A phenylalanine on a loop, just past the end of a helix, is the landmark of this site on a bacterial CysO-cysteine peptidase. Its aromatic ring follows an arginine, three alanines and a proline, and a nanobody of 113 residues is modelled against that stretch.

Target sequence: MTTATSAQHRIRITRAVRERLEQEARAAAPFECCGFLAGRGDLIHALYPLRNVAERPTVEYFADVREVLAAFRTMRARGEELLGIYHSHPTSAAFPSVTDIERAYYPEAVYFIISLQPALDLRAYRIISGKVEAVAVEIVEGA

Starting nanobody: QVQLQESGGGLVQAGGSLRLSCAASGNSISNYSVGWYRQAPGKEREFVAAINKYGNTAYADSVKGRFTISRDNAKNTVYLQMNSLKPEDTAVYYCASFGTDYWGQGTQVTVSS

Predicted starting complex, target first:
Amino acid sequence: MTTATSAQHRIRITRAVRERLEQEARAAAPFECCGFLAGRGDLIHALYPLRNVAERPTVEYFADVREVLAAFRTMRARGEELLGIYHSHPTSAAFPSVTDIERAYYPEAVYFIISLQPALDLRAYRIISGKVEAVAVEIVEGA
Amino acid sequence: QVQLQESGGGLVQAGGSLRLSCAASGNSISNYSVGWYRQAPGKEREFVAAINKYGNTAYADSVKGRFTISRDNAKNTVYLQMNSLKPEDTAVYYCASFGTDYWGQGTQVTVSS
Repeated sequence: MTTATSAQHRIRITRAVRERLEQEARAAAPFECCGFLAGRGDLIHALYPLRNVAERPTVEYFADVREVLAAFRTMRARGEELLGIYHSHPTSAAFPSVTDIERAYYPEAVYFIISLQPALDLRAYRIISGKVEAVAVEIVEGA
Repeated sequence: QVQLQESGGGLVQAGGSLRLSCAASGNSISNYSVGWYRQAPGKEREFVAAINKYGNTAYADSVKGRFTISRDNAKNTVYLQMNSLKPEDTAVYYCASFGTDYWGQGTQVTVSS
């Protein structure tokens, strides 16, 4: 890869994945859901839900390590890259909490947060050294 | 579409117990979290307890240690066992799953002193 990091300013997600993400968040509420978003280049076309095993799963997330490892194996088998990490905020805004910022262990990934209240809101961020930068999300019709 | 129906409410003396049921119909509830909420007259609806598809639970501080939420996926039902009831627990209790955007009509729990 010889290109600049221009993909950090925008990321694309298929409508199917966006809809699946809403379904996951609604099915889990009032618990936070979490998982991986995968694809190629700047296009996310796959969603890997992961079990939230946090101690307080209505206000935080922590993905099950065994499922994380299984998801990575599946992505490799399918030729997919990890492009995003998502979780839901069932009752708060789509902005990373202090805990979300502290646990952003994958600085190369785009962090997606879907909020259910007051209305459905999907936002994306890069979190690097504790600094939060918004990433524009484009929904595309591709498969 | 999943539809939820609450039952099991009633009048009970303080210190007593009740078991509420949230029976689901239409489709399986096994992939959804289910929550119990309550509303006393003149107050806002408040969270009581929830259980996710893995069996993990969450409780409001006011009911921890007294209430137990459980699920029986074979019966497509979620239960709320309420022990050591207090007059402050008097309310209409609702179960809900946000994946279905459905609230039941509720079941009345009245705890007399």

Every structure and every change in binding described here is computed, and none has been checked by experiment. Numbering runs sequentially along each chain, without an antibody scheme.

At the start, the nanobody's Ser33, Ala50, Asn52 and Ala58 gather around target Phe31, while its Ser33 and Gly99 make backbone hydrogen bonds to target Ala27 and Arg26, respectively. Each step mutates the baseline, meaning the best design so far, and only an improvement is carried forward.

Problem: What is the expected effect of N52I/G99I on binding?

Solution: It is likely much weaker than in the baseline. Asn52 in CDR2 rests against target Phe31, and Gly99 in CDR3 bonds to the backbone of target Arg26. The mutant cannot be placed reliably, so its contacts are unknown. Branched isoleucine may crowd the ring or strain the glycine's backbone, but this step cannot tell which.

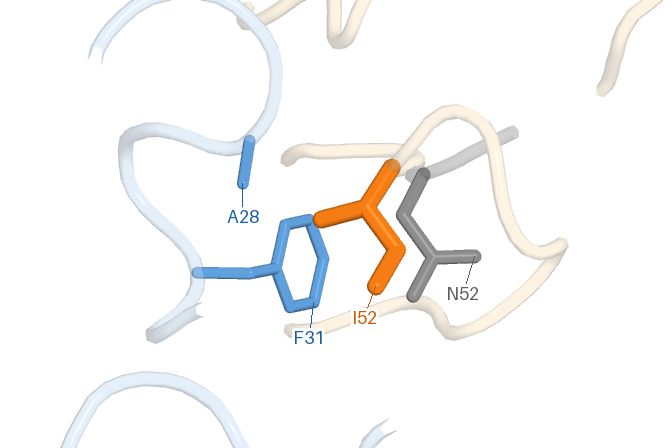
N52I overlaid on the earlier pose near target Ala28 and Phe31, with the old side chain gray, the new one orange and target residues blue. These views use one predicted model apiece and draw its polar contacts as dashes; some don't hold up in repeat predictions, and the text doesn't count them.

Problem: Is Y54N/F98L deleterious to binding?

Solution: Yes, the predicted loss is large. The nanobody's Tyr54 lies against target Arg51, and its Phe98 against target Ala29. With both rings replaced, no dependable binding mode emerges. Aromatic rings often pair well with arginine, so losing the tyrosine is a plausible cause, though either mutation could be responsible.

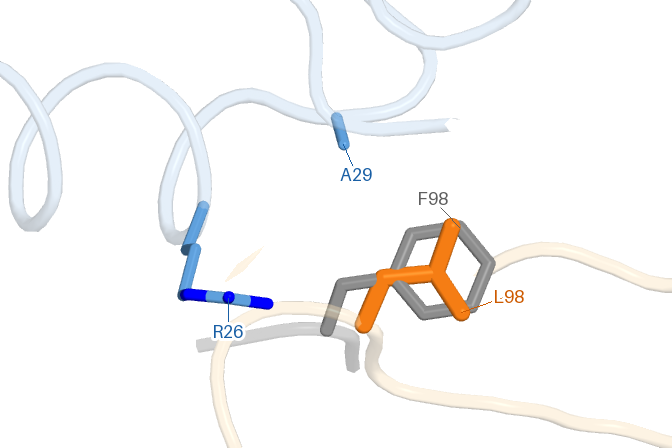
F98L beside target Arg26 and Ala29.

Problem: Does F98G improve binding?

Solution: Yes, it is predicted to, and it joins the baseline. The nanobody gives up Phe98's contact with target Ala29, and Gly98 only grazes target Arg26. The contacts do not explain the gain. Perhaps glycine's small size and flexible backbone let CDR3 settle more comfortably.

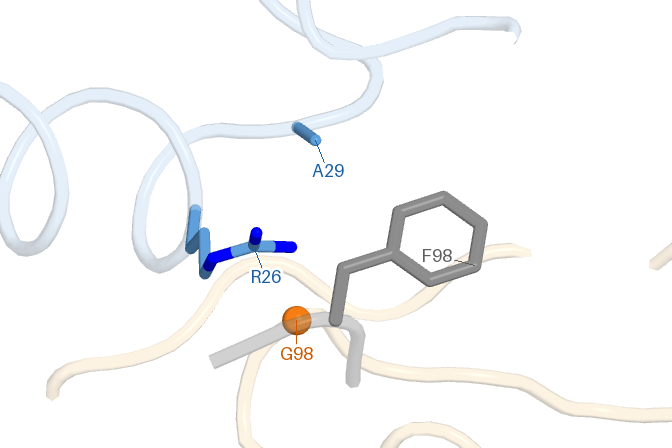
F98G with target Arg26 and Ala29.

Problem: How is S33Y/G98D expected to compare with the baseline?

Solution: Binding is likely to suffer badly. Ser33 in CDR1 fits against target Ala28 and Phe31 and hydrogen-bonds to the backbone of Ala27 and Ala28, while Gly98 skims target Arg26. The mutant has no convincing placement. Tyrosine may be too large for the serine's niche, and aspartate may undo the glycine's benefit.

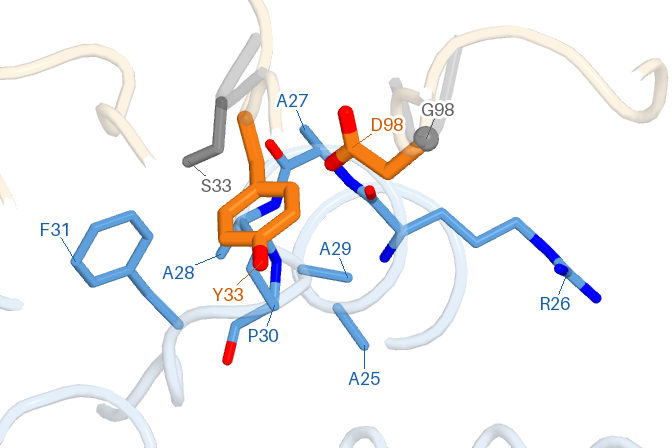
S33Y/G98D overlaid on the earlier pose, along target Ala25 through Phe31.

Problem: Does A50V harm binding?

Solution: Yes, severely, according to the prediction. The nanobody's Ala50 sits against target Pro30 and Phe31, and with valine there the complex becomes uncertain. Valine keeps the nonpolar chemistry and adds just two methyl groups, which suggests there is very little spare room.

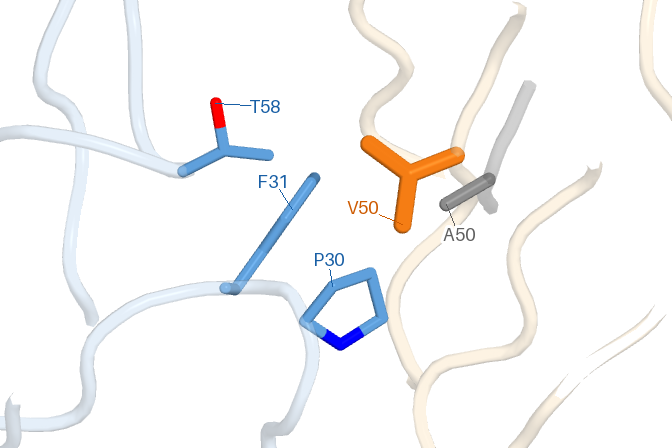
A50V near target Pro30, Phe31 and Thr58.

Problem: Does N52F strengthen binding?

Solution: No, computed binding is far worse. Asn52 in CDR2 touches target Phe31, and two aromatic rings could in principle stack. Yet the mutant yields no trustworthy arrangement. The new ring may not fit, or the asparagine's polar amide may help shape the loop.

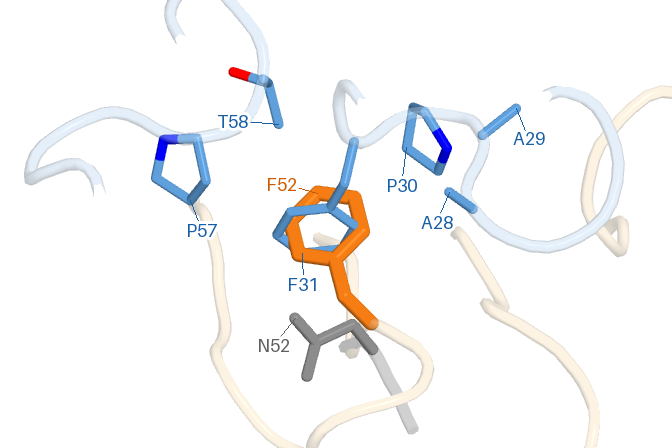
N52F overlaid on the earlier pose, with target Ala28 through Phe31, Pro57 and Thr58.

Problem: What outcome is expected from N52V?

Solution: Binding is likely greatly impaired. Asn52's contact with target Phe31 again gives way to an unresolved interface. Valine is close to asparagine in size, so bulk alone is a poor explanation. Together with the isoleucine and phenylalanine variants, it suggests that the amide's flat shape or polarity matters.

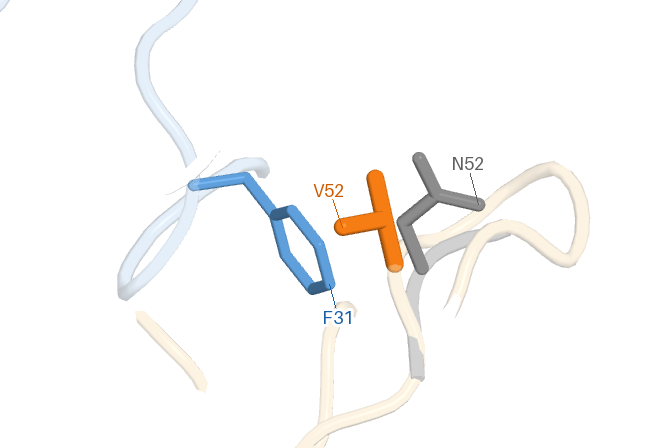
N52V overlaid on the earlier pose beside target Phe31.

Problem: Is S33N/G98R detrimental to binding?

Solution: Yes, a steep drop is predicted. In the baseline, Ser33 bonds to the end of the target helix and Gly98 brushes target Arg26, but the mutant's position is unclear. Asparagine can still hydrogen-bond, though it needs more room than serine, and arginine would bring bulk and positive charge toward Arg26. Either could hurt.

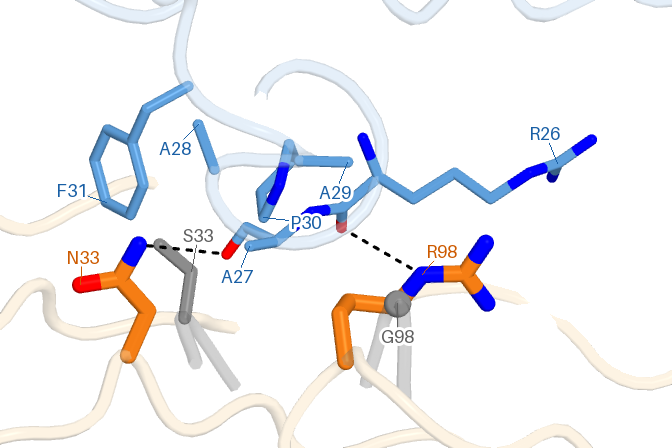
S33N/G98R along target Arg26 through Phe31.

Problem: Does N31Y/I51W help binding?

Solution: No, modelled binding is much poorer. The nanobody's Asn31 and Ile51 make only glancing contact with target Ala27 and Phe31, respectively, and the larger pair leaves no credible complex to inspect. Such light contacts explain little. Position 51 usually faces into a nanobody's fold, so tryptophan might distort CDR2 from within.

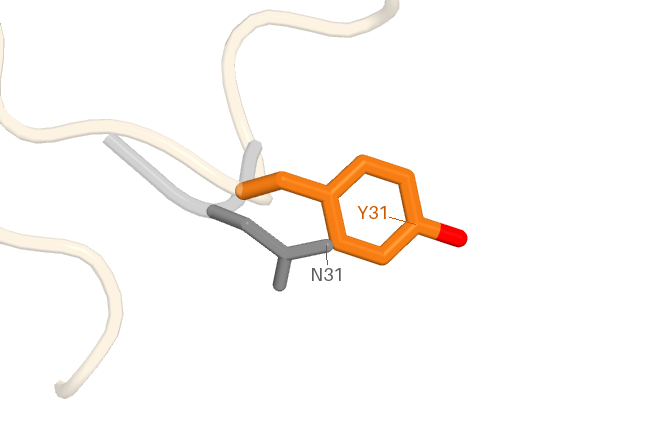
N31Y, with no target residue close enough to be drawn.

Problem: How is S33A/Y54F expected to fare against the baseline?

Solution: It likely binds far less well. Each mutation removes a hydroxyl. Ala33 keeps the backbone bond to target Ala27 and still nestles against Ala28 and Phe31, but loses the serine's hydrogen bond to the Ala28 backbone. Phe54 meets target Arg51 as tyrosine does. The missing bond is the visible change, but the paired mutations leave the cause open.

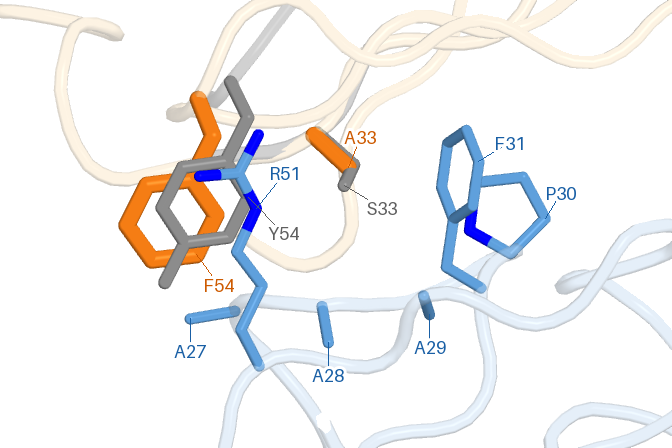
S33A/Y54F with target Ala27 through Phe31 and Arg51.

Problem: Is I51V/D101R deleterious to binding?

Solution: No, it is predicted to be advantageous, and both mutations enter the baseline. Val51, like the isoleucine it replaces, scarcely reaches target Phe31. In CDR3, Asp101 only grazes target Arg26, whereas Arg101 lies against it despite their shared positive charge. Arginines can stack their flat ends, which may offset the repulsion, although neither mutation is tested alone.

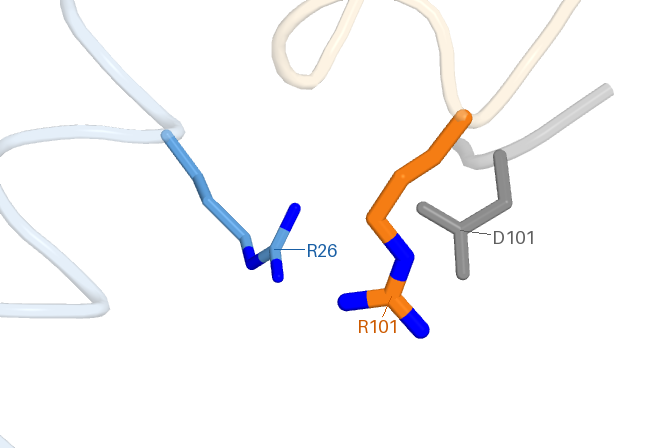
D101R beside target Arg26.

Problem: Does S33H/Y54V improve binding?

Solution: No, it is predicted to make binding far worse. The baseline holds Ser33 against target Ala28 and Phe31, and Tyr54 against target Arg51, while the mutant finds no clear seat. Histidine may overfill the first spot, and valine may be too short to cover the arginine.

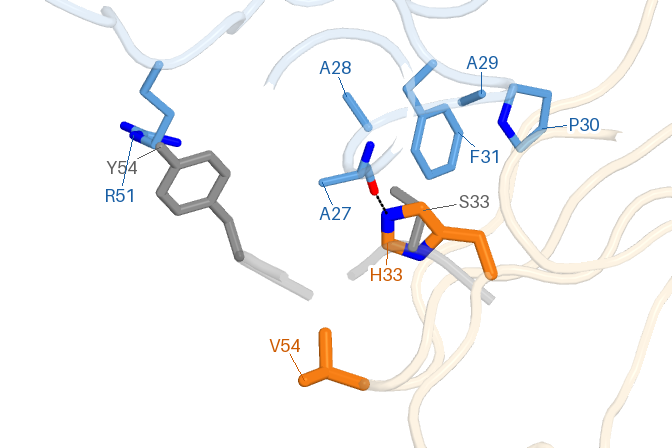
S33H/Y54V with target Ala27 through Phe31 and Arg51.

Problem: What is V51W/Y54T expected to do to binding?

Solution: It likely weakens it sharply. The nanobody's Val51 lightly touches target Phe31 and its Tyr54 leans on target Arg51, but their replacements cannot be located with confidence. Tryptophan at 51 and a smaller residue at 54 have each appeared in earlier losses, always with another mutation, so both remain suspects.

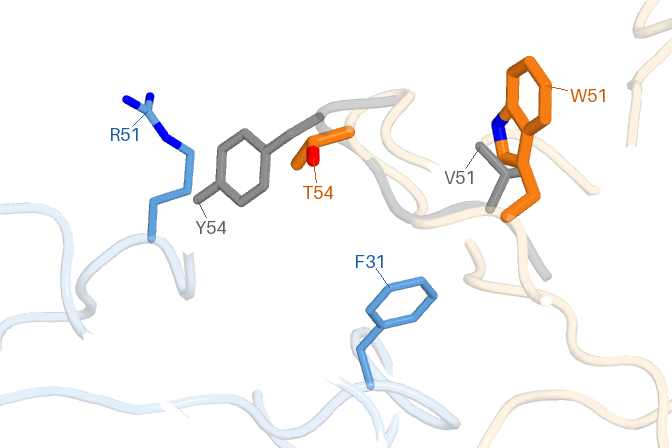
V51W/Y54T near target Phe31 and Arg51.

Problem: Is S33A/T100Y harmful to binding?

Solution: No, computed binding improves, and the pair becomes part of the baseline. Thr100 in CDR3 hardly reaches target Gln117, whereas Tyr100 spreads across target Ala29, Pro90, Thr91, Leu116 and Gln117. Neighboring Gly99 also gains a hydrogen bond from its backbone to target Arg26. Ala33 again loses the bond to target Ala28 while keeping its other contacts.

A broad ring spanning several target loops is the likeliest source of the gain, though T100Y is not isolated. The result also reopens S33A/Y54F: either Y54F causes much of that loss, or Tyr100 more than repays a cost of Ala33 here.

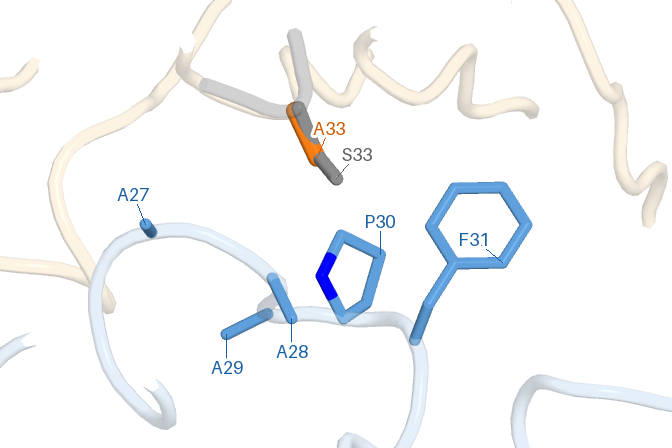
S33A beside target Ala27 through Phe31.

Problem: Does G98E enhance binding?

Solution: No, predicted binding is worse. Where the nanobody's Gly98 merely skims target Arg26, Glu98 forms a salt bridge with it and presses against both Arg26 and Ala29. Those added contacts do not account for a loss. The cost of stripping water from a charge, or of restricting the loop, may outweigh them.

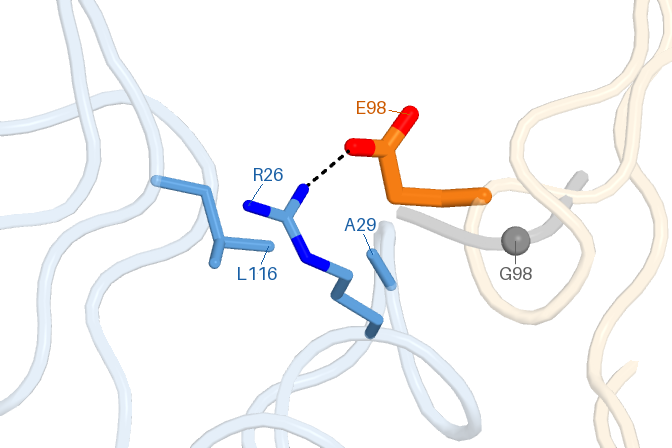
G98E with target Arg26, Ala29 and Leu116.

Problem: Where is A33R/N56D expected to stand relative to the baseline?

Solution: Its binding likely falls far short. The nanobody's Ala33 is tucked against target Ala28 and Phe31, and its Asn56 sits at the fringe of target Phe31 and Arg51. Aspartate could in principle attract that arginine, but the mutant gives no reliable structure to show it. A long arginine at 33 may simply not fit.

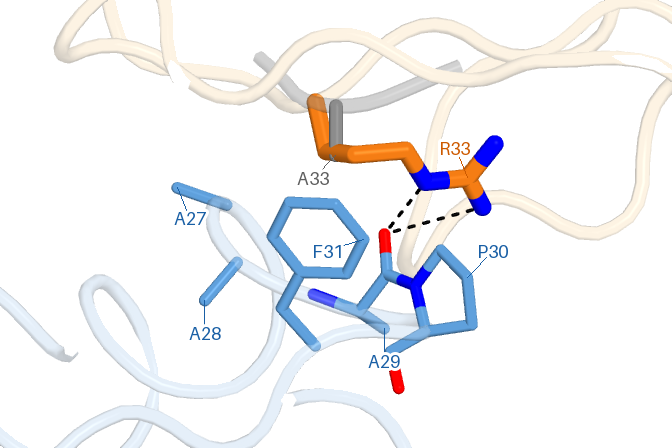
A33R near target Ala27 through Phe31.

Problem: Does A33P/A50V damage binding?

Solution: Yes, the modelled damage is large. Ala33 bonds through its backbone to target Ala27, Ala50 abuts target Pro30 and Phe31, and the mutant lacks a well-defined interface. Proline has no backbone NH to donate and constrains the loop, so it may disturb that bond. A50V already fares badly alone, however, so the proline's share is unknown.

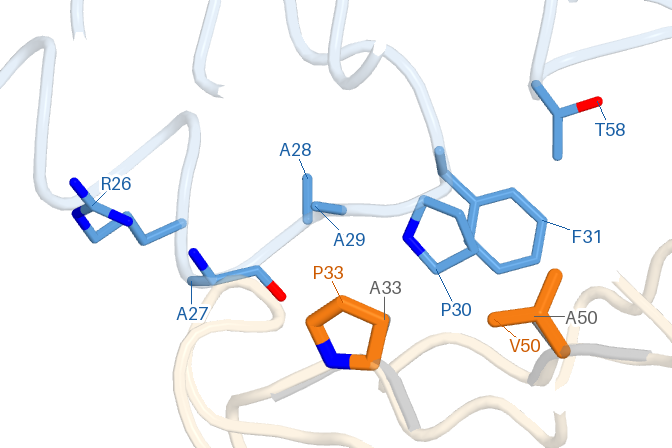
A33P/A50V overlaid on the earlier pose, with target Arg26 through Phe31 and Thr58.

The best design overall carries S33A/I51V/F98G/T100Y/D101R and is predicted to bind far better than the starting nanobody.

Final sequence: QVQLQESGGGLVQAGGSLRLSCAASGNSISNYAVGWYRQAPGKEREFVAAVNKYGNTAYADSVKGRFTISRDNAKNTVYLQMNSLKPEDTAVYYCASGGYRYWGQGTQVTVSS

Its interface is modelled with confidence. It also shows the nanobody's framework Phe47 against target Pro30, and a salt bridge from its Arg101 to target Glu22, which may help that arginine tolerate target Arg26 nearby.

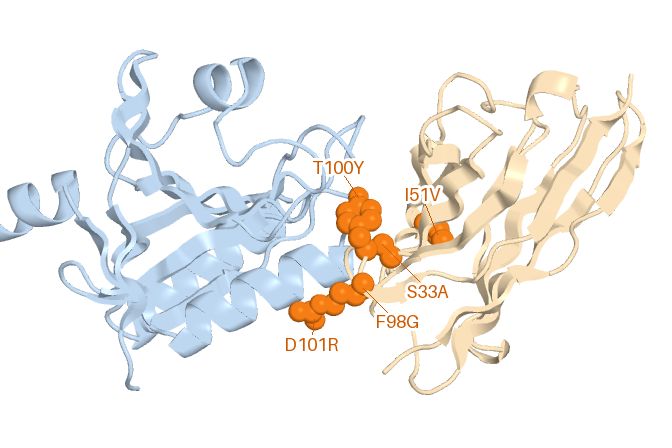
The whole final complex, with the target pale blue, the nanobody pale orange and the side chains that differ from the start as orange spheres.

What does this target want from a binder? Around its Pro30 and Phe31, the predictions favor compact side chains: alanine or serine at binder position 33, alanine at 50 and asparagine at 52, with the unchanged Phe47 and Ala58 completing the patch. Along the target helix, they favor backbone hydrogen bonds from binder residues 33 and Gly99, with another glycine at 98. Large side chains find their places elsewhere, with Tyr54 on target Arg51, Tyr100 across the loops bearing target Pro90 and Leu116, and Arg101 beside target Glu22 and Arg26.

The clearest predicted changes to avoid in the binder are valine at 50, valine or phenylalanine at 52, and phenylalanine or glutamate at 98, even though the glutamate offers a salt bridge. On the weaker evidence of paired mutations, the predictions also favor keeping Tyr54 and Gly99, avoiding tryptophan at 51, and putting nothing larger than serine at 33.